# Substitutions in a nanobody directed at an alpha/beta hydrolase fold protein

The target is an alpha/beta hydrolase fold protein from Pseudomonadota. Its binding site spans several helices and neighbouring loops, mixing nonpolar surface with charged side chains.

Target sequence: MNAVKPKQPDGRSAASTAALVLIPGMLNDRSIWDEVIAGVRRQLGDKVHVLVADVITQVSIADMARDAWRQLADVPAQTPCFVAGFSMGGYVALEMLSHPLRPIREAWLISTSGLPESPNSAPMREKAIASFEKDFEKAIQATARWGTFEKASEALEPLIGAMRKLGAQVAIRQTRAIMQRRDLREALRTLDVPVHVLCGKEDRITPPDLSEELSLSIPGAQLQWVEKAGHMLPLEQPAFIARSLCARLVA

Starting nanobody (VHH) sequence: EVQLVESGGGVVQPGGSLRLSCAASGFSISYYSMYWYRQAAGIERELIASIYFNGRTNYVDSVKGRFTISRDNSENTMYLQMNSLRAEDTGLYYCAATALKIANPDLAYWGQGTLVTVSS

Predicted structure:
Amino acid sequence: MNAVKPKQPDGRSAASTAALVLIPGMLNDRSIWDEVIAGVRRQLGDKVHVLVADVITQVSIADMARDAWRQLADVPAQTPCFVAGFSMGGYVALEMLSHPLRPIREAWLISTSGLPESPNSAPMREKAIASFEKDFEKAIQATARWGTFEKASEALEPLIGAMRKLGAQVAIRQTRAIMQRRDLREALRTLDVPVHVLCGKEDRITPPDLSEELSLSIPGAQLQWVEKAGHMLPLEQPAFIARSLCARLVA
Amino acid sequence: EVQLVESGGGVVQPGGSLRLSCAASGFSISYYSMYWYRQAAGIERELIASIYFNGRTNYVDSVKGRFTISRDNSENTMYLQMNSLRAEDTGLYYCAATALKIANPDLAYWGQGTLVTVSS
Repeated sequence: MNAVKPKQPDGRSAASTAALVLIPGMLNDRSIWDEVIAGVRRQLGDKVHVLVADVITQVSIADMARDAWRQLADVPAQTPCFVAGFSMGGYVALEMLSHPLRPIREAWLISTSGLPESPNSAPMREKAIASFEKDFEKAIQATARWGTFEKASEALEPLIGAMRKLGAQVAIRQTRAIMQRRDLREALRTLDVPVHVLCGKEDRITPPDLSEELSLSIPGAQLQWVEKAGHMLPLEQPAFIARSLCARLVA
Repeated sequence: EVQLVESGGGVVQPGGSLRLSCAASGFSISYYSMYWYRQAAGIERELIASIYFNGRTNYVDSVKGRFTISRDNSENTMYLQMNSLRAEDTGLYYCAATALKIANPDLAYWGQGTLVTVSS
């Protein structure tokens, strides 16, 4: 007597596991994503394999993207892959989307921009590099306060501590990588991947108008504003990000 | 060779109005976020108004509804219209500019300040 195994409906339950690559920003280690990861695990448990990209050692945004692809190499071919990039990590995600080595199911671009580096900003970039060399502690204190909305100084210490641990040479290398990144605007106009753009309403580093521009440059991109939040969305509003991810990761 | 030059400060009675200008040279404000700061005697400089590259604005509560920040990219100039002035608005007013995507406001270009005095 032949026992016929029922055909799975839409779910394809053997392939329901997803891979999510989370890409940190400048002067962030993996801890910038800790609360987002906790939120995803709370809601979805082990259904999602979470990978955090290493963006510390490379000299270019393209090399960061190549290394992020390398982390996905061991993910089974049938497992859907998702990417979320924060700030500089958004530039890395855009490199990955523009030059894909395997399908990306959906992407999140958080506190970031699709515009290339303006030559008009180069003098201020060189001043930033000089400030990292001259007084790194003062520079990271200023960055943390400017990049967050109404956070008490004690609440900023984990962010500042991670920046301090990474050090000025990492900051300089990442600044130069940002300055030399490729212009991806033509490639963005033809993306056919669902894209979610998230921006804090109080973001003073990548202000809301950059997220408006980004969402208009990618076909079908959806822009969401995050209330009472600045630039550091993964730290400031991790529950919002986790909910946005979880709504899509297991669909 | 980068400069920000404020003008339009002066002495005005309570309830009066002033319009401040911040003229930029050596760079295009089109690629910059622009700010007005105020410094009263004995107090640290405080941010009071912001205008971003597409014209979006933000204000602190103490000036909201009375002050209007604006920019004219073709004249490379930012403005602050100050209405219903009060004694506590007295101070040095500075304009500042930061390039988009720069994370440290201490690196901003700064003007030298223009004095506003509100006295009866």

Numbering is sequential along each chain and follows no antibody scheme. The structures and binding effects described here may be plausible, but all are computed, not measured. Each variant is built on, and compared with, the working design, meaning the best design up to that point.

## p.Tyr32Asn

Binder Tyr32, in CDR1, hydrogen-bonds to the backbone of target Asn120. With asparagine in its place, predicted affinity appears far lower than that of the starting design. No reliable binding pose emerges. Asparagine can also donate a hydrogen bond, but may be too short to reach the same partner.

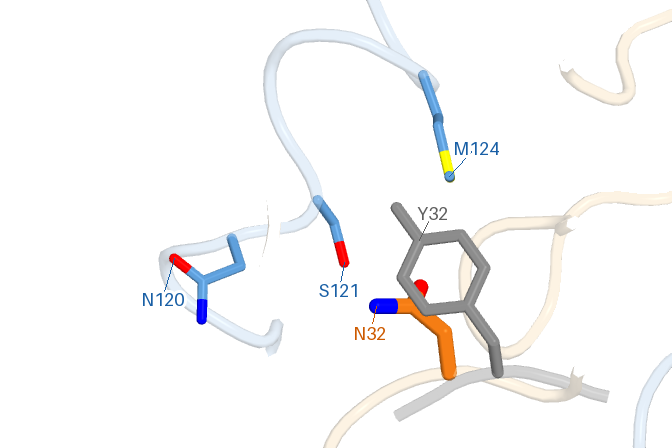
The p.Tyr32Asn site, with the old side chain in gray, the new one in orange, and target Asn120, Ser121 and Met124 in blue. Dashes in these pictures mark polar contacts in a single prediction; a bond that most other predictions lack is treated as absent in the text.

## p.Ala108Gly

This substitution removes the methyl group of binder Ala108, a CDR3 residue that only grazes target Met124 and Lys127. In silico, affinity improves greatly, and the variant becomes the working design.

Gly108 is equally peripheral, but binder Asn104 now rests against target Ala142 and Trp146, and binder Lys101 against target Ser113. A hydrogen bond from binder Asn54 to target Glu212 is lost. Glycine's backbone freedom may let CDR3 settle more favorably.

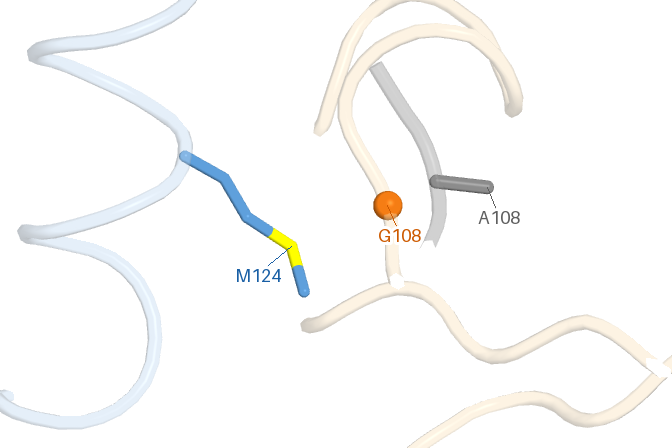
The p.Ala108Gly site with target Met124.

## p.Ala103Asp

Binder Ala103, in CDR3, lies against target Thr143. Aspartate here likely makes the nanobody a far looser binder than the working design, according to the prediction. The variant cannot be placed on the target with confidence. A larger, charged group may be costly to bury where a methyl group fits.

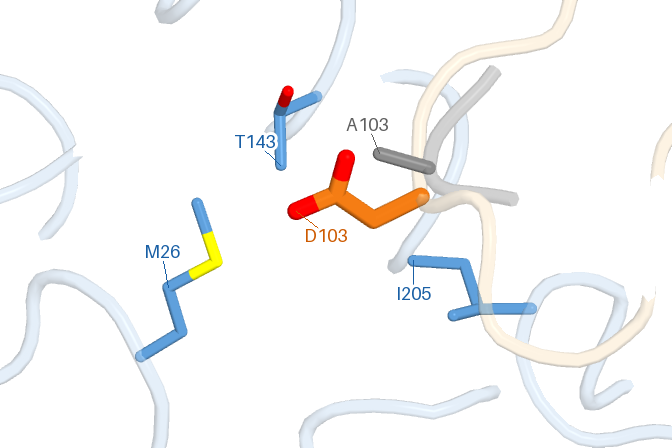
The p.Ala103Asp site with target Met26, Thr143 and Ile205.

## p.Lys101Ile

Binder Lys101, in CDR3, touches target Ser113 and Leu210 and hydrogen-bonds to the Leu115 backbone. Its own backbone bonds to target Arg125 and Ile205, while its positive charge lies near that of Arg181. Under p.Lys101Ile, predicted affinity moves sharply downward.

Ile101 meets target Tyr91 in a shifted pose, and binder Tyr35 loses its contact with target Trp146. Lysine's reach and hydrogen bonding probably outweigh any repulsion from the nearby arginine.

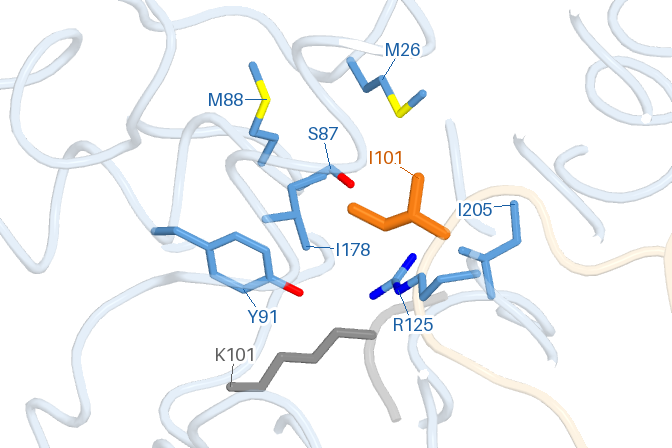
The p.Lys101Ile site, with the old binder laid onto the new pose, among target residues including Tyr91, Arg125 and Ile205.

## p.Asn58Tyr

In the working design, Asn58 of CDR2 makes only marginal contact with target Glu202. The tyrosine variant seemingly has lower affinity in the model. Tyr58 is just as marginal, so the contacts do not explain the decline.

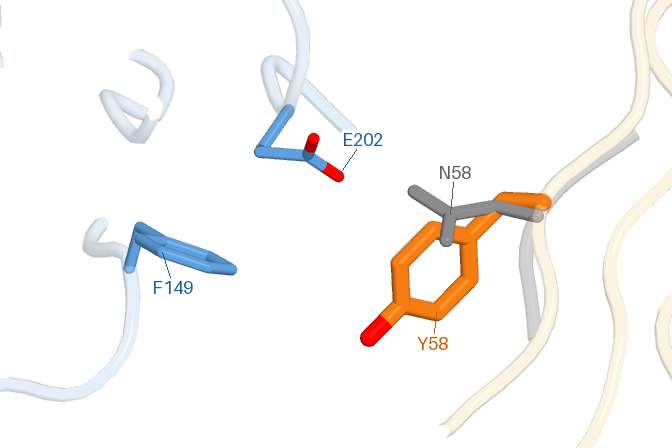
The p.Asn58Tyr site with target Phe149 and Glu202.

## p.Leu107Ser

Serine replaces binder Leu107, which sits against target Lys127 and Ala128 from its place in CDR3. In silico, affinity declines steeply relative to the working design.

Ser107 keeps both neighbours, but other CDR3 contacts with target Ala142 and Thr143 disappear, as does the salt bridge from binder Arg56 to target Glu212. Leucine's nonpolar bulk may brace the loop against the helix and steady the wider interface.

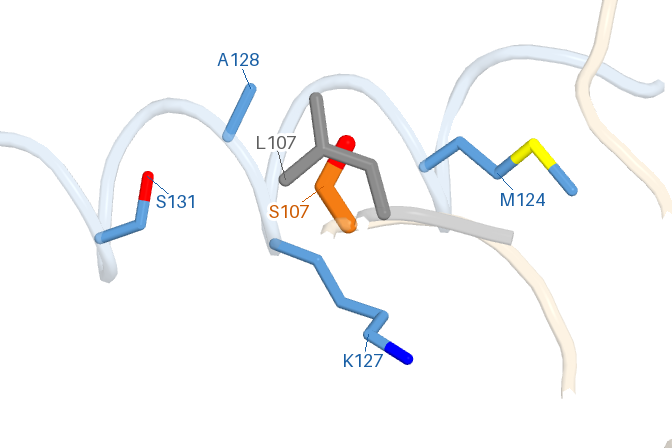
The p.Leu107Ser site with target Met124, Lys127, Ala128 and Ser131.

## p.Asn58Ser + p.Tyr109Asn

Binder Asn58 brushes target Glu202, while Tyr109 of CDR3 leans on target Met124. Together, these substitutions are predicted to make a much looser binder than the working design. No dependable pose is obtained. Loss of aromatic packing against methionine is a plausible cause, but the two effects cannot be separated.

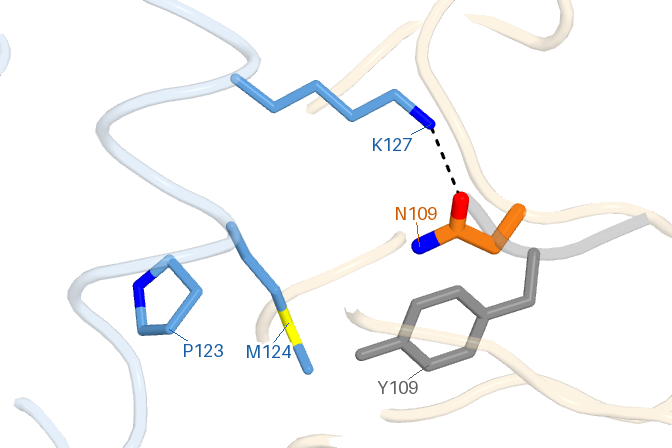
The p.Tyr109Asn site with target Pro123, Met124 and Lys127.

## p.Phe53Lys

Binder Phe53, in CDR2, rests on target Asp209 and Leu210. Under p.Phe53Lys, computed affinity falls substantially. The pose is too uncertain to assign new contacts. Although lysine could in principle pair with the aspartate, a flexible charged chain is probably a poor replacement for a broad ring.

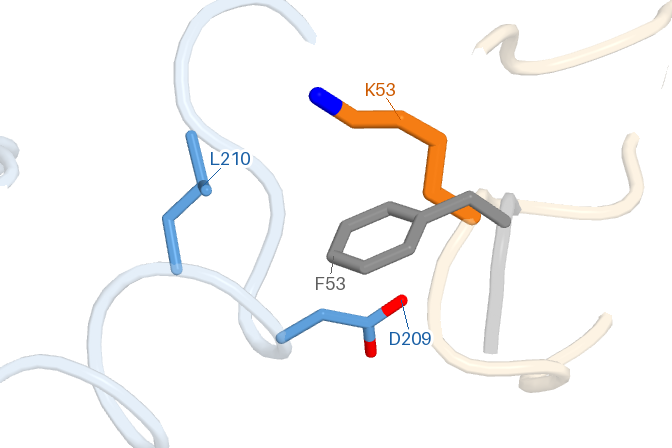
The p.Phe53Lys variant laid onto the earlier design's pose, with target Asp209 and Leu210.

## p.Ala97Ile

Binder Ala97, at the base of CDR3, scarcely reaches target Met124. With isoleucine, modelled affinity appears far below that of the working design.

Ile97 does engage Met124, but the nanobody shifts. Binder Tyr31 gains contact with target Pro119, while binder Tyr32 and Tyr35 lose their packing against target Asn120 and Trp146, respectively. The branched side chain may act as a wedge.

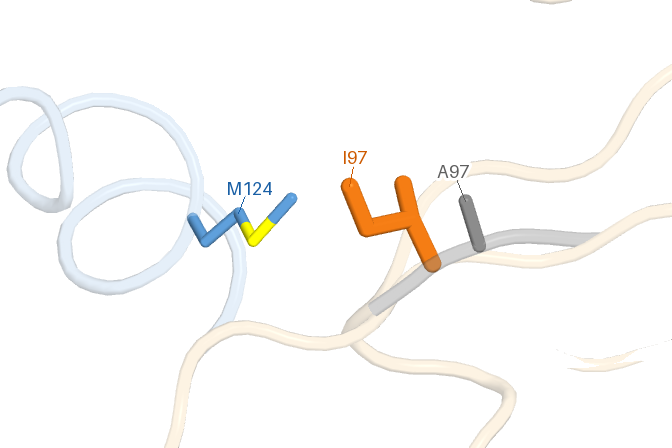
The p.Ala97Ile site with target Met124.

## p.Phe53His + p.Arg56Met

In CDR2, Phe53 contacts target Asp209 and Leu210, and Arg56 lies on target Pro208 and forms a salt bridge with Glu212. In silico, the double variant's affinity declines relative to the working design.

His53 hydrogen-bonds to target Asp209 and Glu213, and Met56 touches target Pro208, Asp209, Glu212 and Trp225. These gains may not repay the lost salt bridge and Leu210 contact, although neither substitution can be blamed individually.

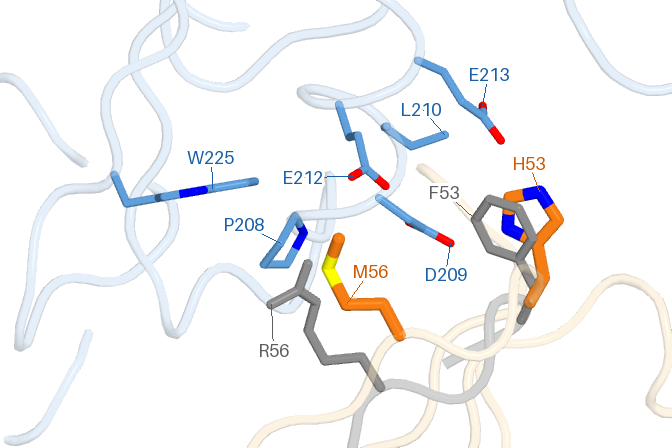
The p.Phe53His + p.Arg56Met sites with target Pro208, Asp209, Leu210, Glu212, Glu213 and Trp225.

## p.Asn54Leu

Binder Asn54, in CDR2, touches target Asp209. Leucine is predicted to make the nanobody a tighter binder, and it joins Gly108 in the working design.

Leu54 retains the contact, and the backbones of binder residues 53, 54 and 55 now hydrogen-bond to Asp209, although CDR3 gives up contacts with target Arg125, Ala142 and Thr143. Since leucine's side chain cannot form hydrogen bonds, it may help by seating the CDR2 backbone around the aspartate.

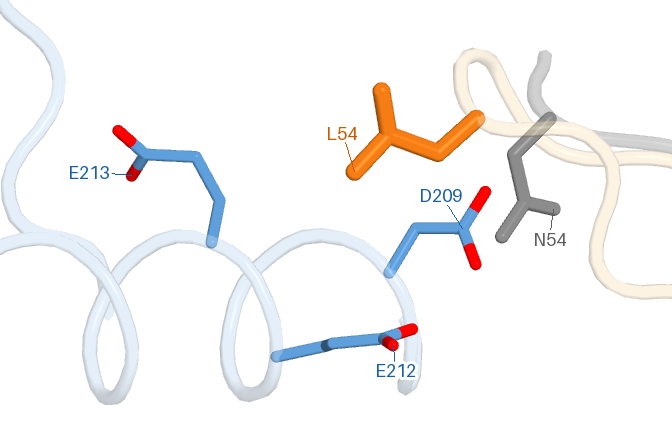
The p.Asn54Leu site with target Asp209, Glu212 and Glu213.

## p.Phe53Tyr

Binder Phe53 now combines its packing against target Asp209 and Leu210 with a backbone hydrogen bond to Asp209. Under p.Phe53Tyr, predicted affinity stays about level, and phenylalanine is retained. Tyr53 lacks the backbone bond but touches both residues, suggesting that the shared ring matters more than the added hydroxyl.

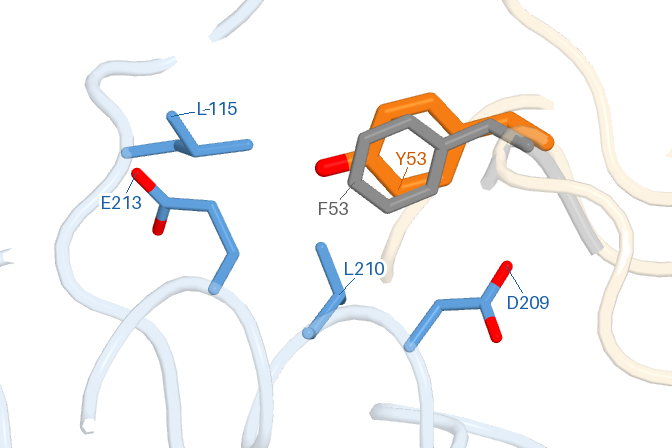
The p.Phe53Tyr site with target Leu115, Asp209, Leu210 and Glu213.

## p.Arg56Phe + p.Leu107Gly

Binder Arg56 forms salt bridges with target Asp209 and Glu212 and lies along Pro208 and Trp225. Binder Leu107 contacts target Lys127 and Ala128. With both replaced, predicted affinity seems far lower than that of the working design.

Phe56 keeps the same neighbours without pairing charges, and Gly107 trades packing for a backbone hydrogen bond to Lys127. Either loss could contribute, and the earlier serine variant also points to a need for bulk at position 107.

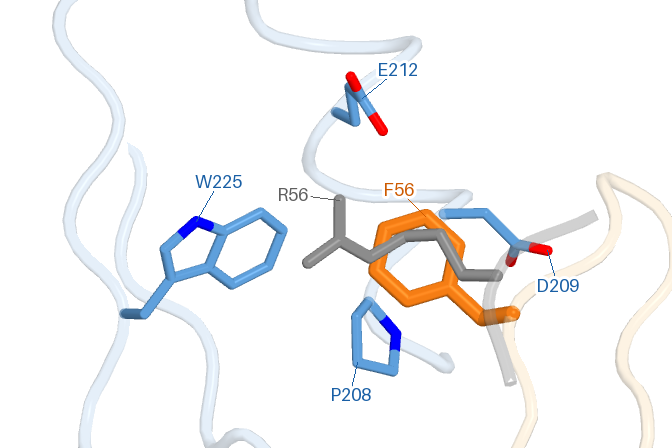
The p.Arg56Phe site with target Pro208, Asp209, Glu212 and Trp225.

## p.Phe53Lys in the Leu54 background

Lysine again replaces binder Phe53, whose partners remain target Asp209 and Leu210. In silico, affinity drops far below that of the working design.

Lys53 hydrogen-bonds to target Ser118 instead, and binder Arg56 loses its salt bridge to Asp209. A new polar contact apparently cannot compensate for the missing ring.

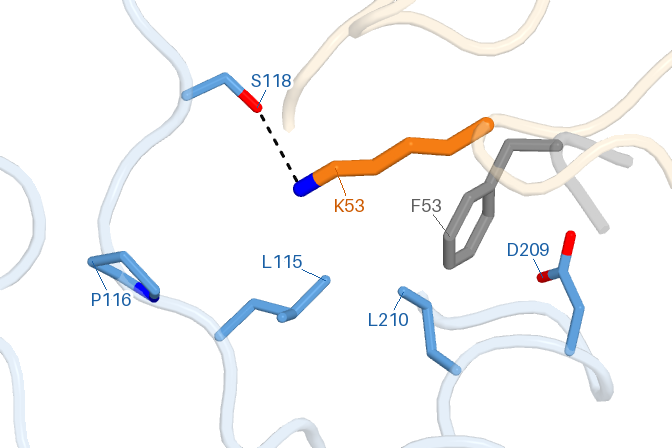
The p.Phe53Lys site with target Leu115, Pro116, Ser118, Asp209 and Leu210.

## p.Tyr52Phe

Binder Tyr52, in CDR2, sits against target Pro207 and Asp209. Removing its hydroxyl is expected to give a looser binder than the working design.

Phe52 keeps both contacts and adds target Pro208, while binder Arg56 parts from target Trp225. The hydroxyl may help organize its surroundings, but the contacts offer no clear explanation.

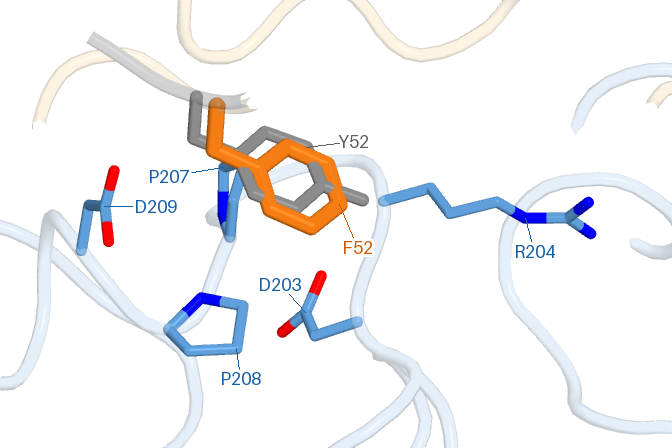
The p.Tyr52Phe site with target Asp203, Arg204, Pro207, Pro208 and Asp209.

## p.Tyr31Arg + p.Thr98Leu

Binder Tyr31, in CDR1, has no consistent target contact, and Thr98, in CDR3, only skims target Met124. Under the two substitutions, predicted affinity moves upward, and both are carried forward.

Arg31 reaches target Asn120, and Leu98 meets target Trp146. Arginine's length and leucine's fit against an indole ring may put two underused positions to work, but their separate contributions are unknown.

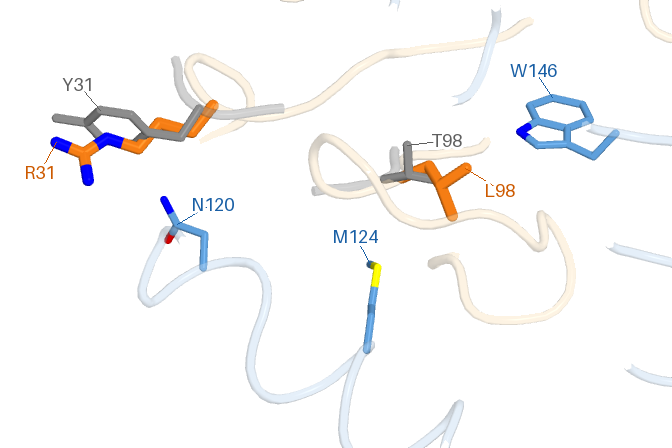
The p.Tyr31Arg + p.Thr98Leu sites with target Asn120, Met124 and Trp146.

## p.Tyr31Arg + p.Asn54Leu + p.Thr98Leu + p.Ala108Gly

The best design overall carries these four substitutions. Its predicted binding is far stronger than that of the starting nanobody, and its interface is modelled with confidence.

Final sequence: EVQLVESGGGVVQPGGSLRLSCAASGFSISRYSMYWYRQAAGIERELIASIYFLGRTNYVDSVKGRFTISRDNSENTMYLQMNSLRAEDTGLYYCAALALKIANPDLGYWGQGTLVTVSS

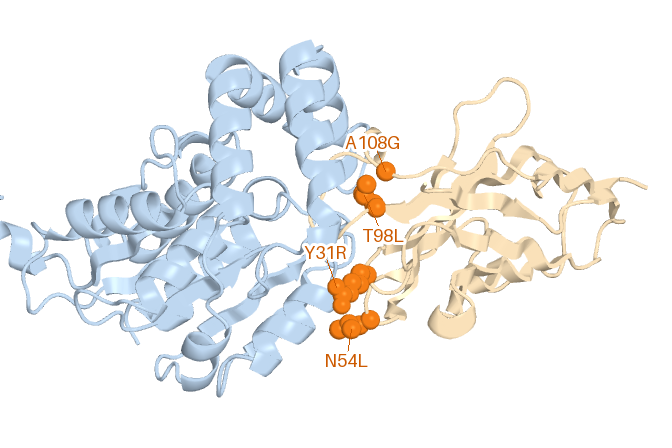
The whole final complex, with the target in pale blue, the binder in pale orange, and side chains that differ from the start as orange spheres.

## What the target asks of a binder

In CDR3, the predictions favor a long, polar Lys101 that reaches target Ser113 and Leu115, and a bulky nonpolar Leu107 against target Lys127 and Ala128. They favor small residues nearby, namely alanine at 97 and 103 and glycine at 108. Target Met124 is covered by binder Tyr32, Ile102 and Tyr109, and target Trp146 by binder Tyr35, Leu47, Leu98 and Pro105. Of these covering residues, only Tyr32 is probed alone, and Leu98 is supported only together with Arg31.

In CDR2, which faces target Pro207 through Glu212, the predictions favor tyrosine at 52, phenylalanine or tyrosine at 53, and leucine at 54, with the loop backbone bonding to target Asp209. A positive Arg56 suits the neighbouring carboxylates, although that evidence comes from paired substitutions.

The predictions argue against lysine at binder position 53, aspartate at 103, isoleucine at 97 or 101, tyrosine at 58, and short polar side chains at 32 or 107. They also caution against gaining one local contact at the cost of shifting the whole nanobody.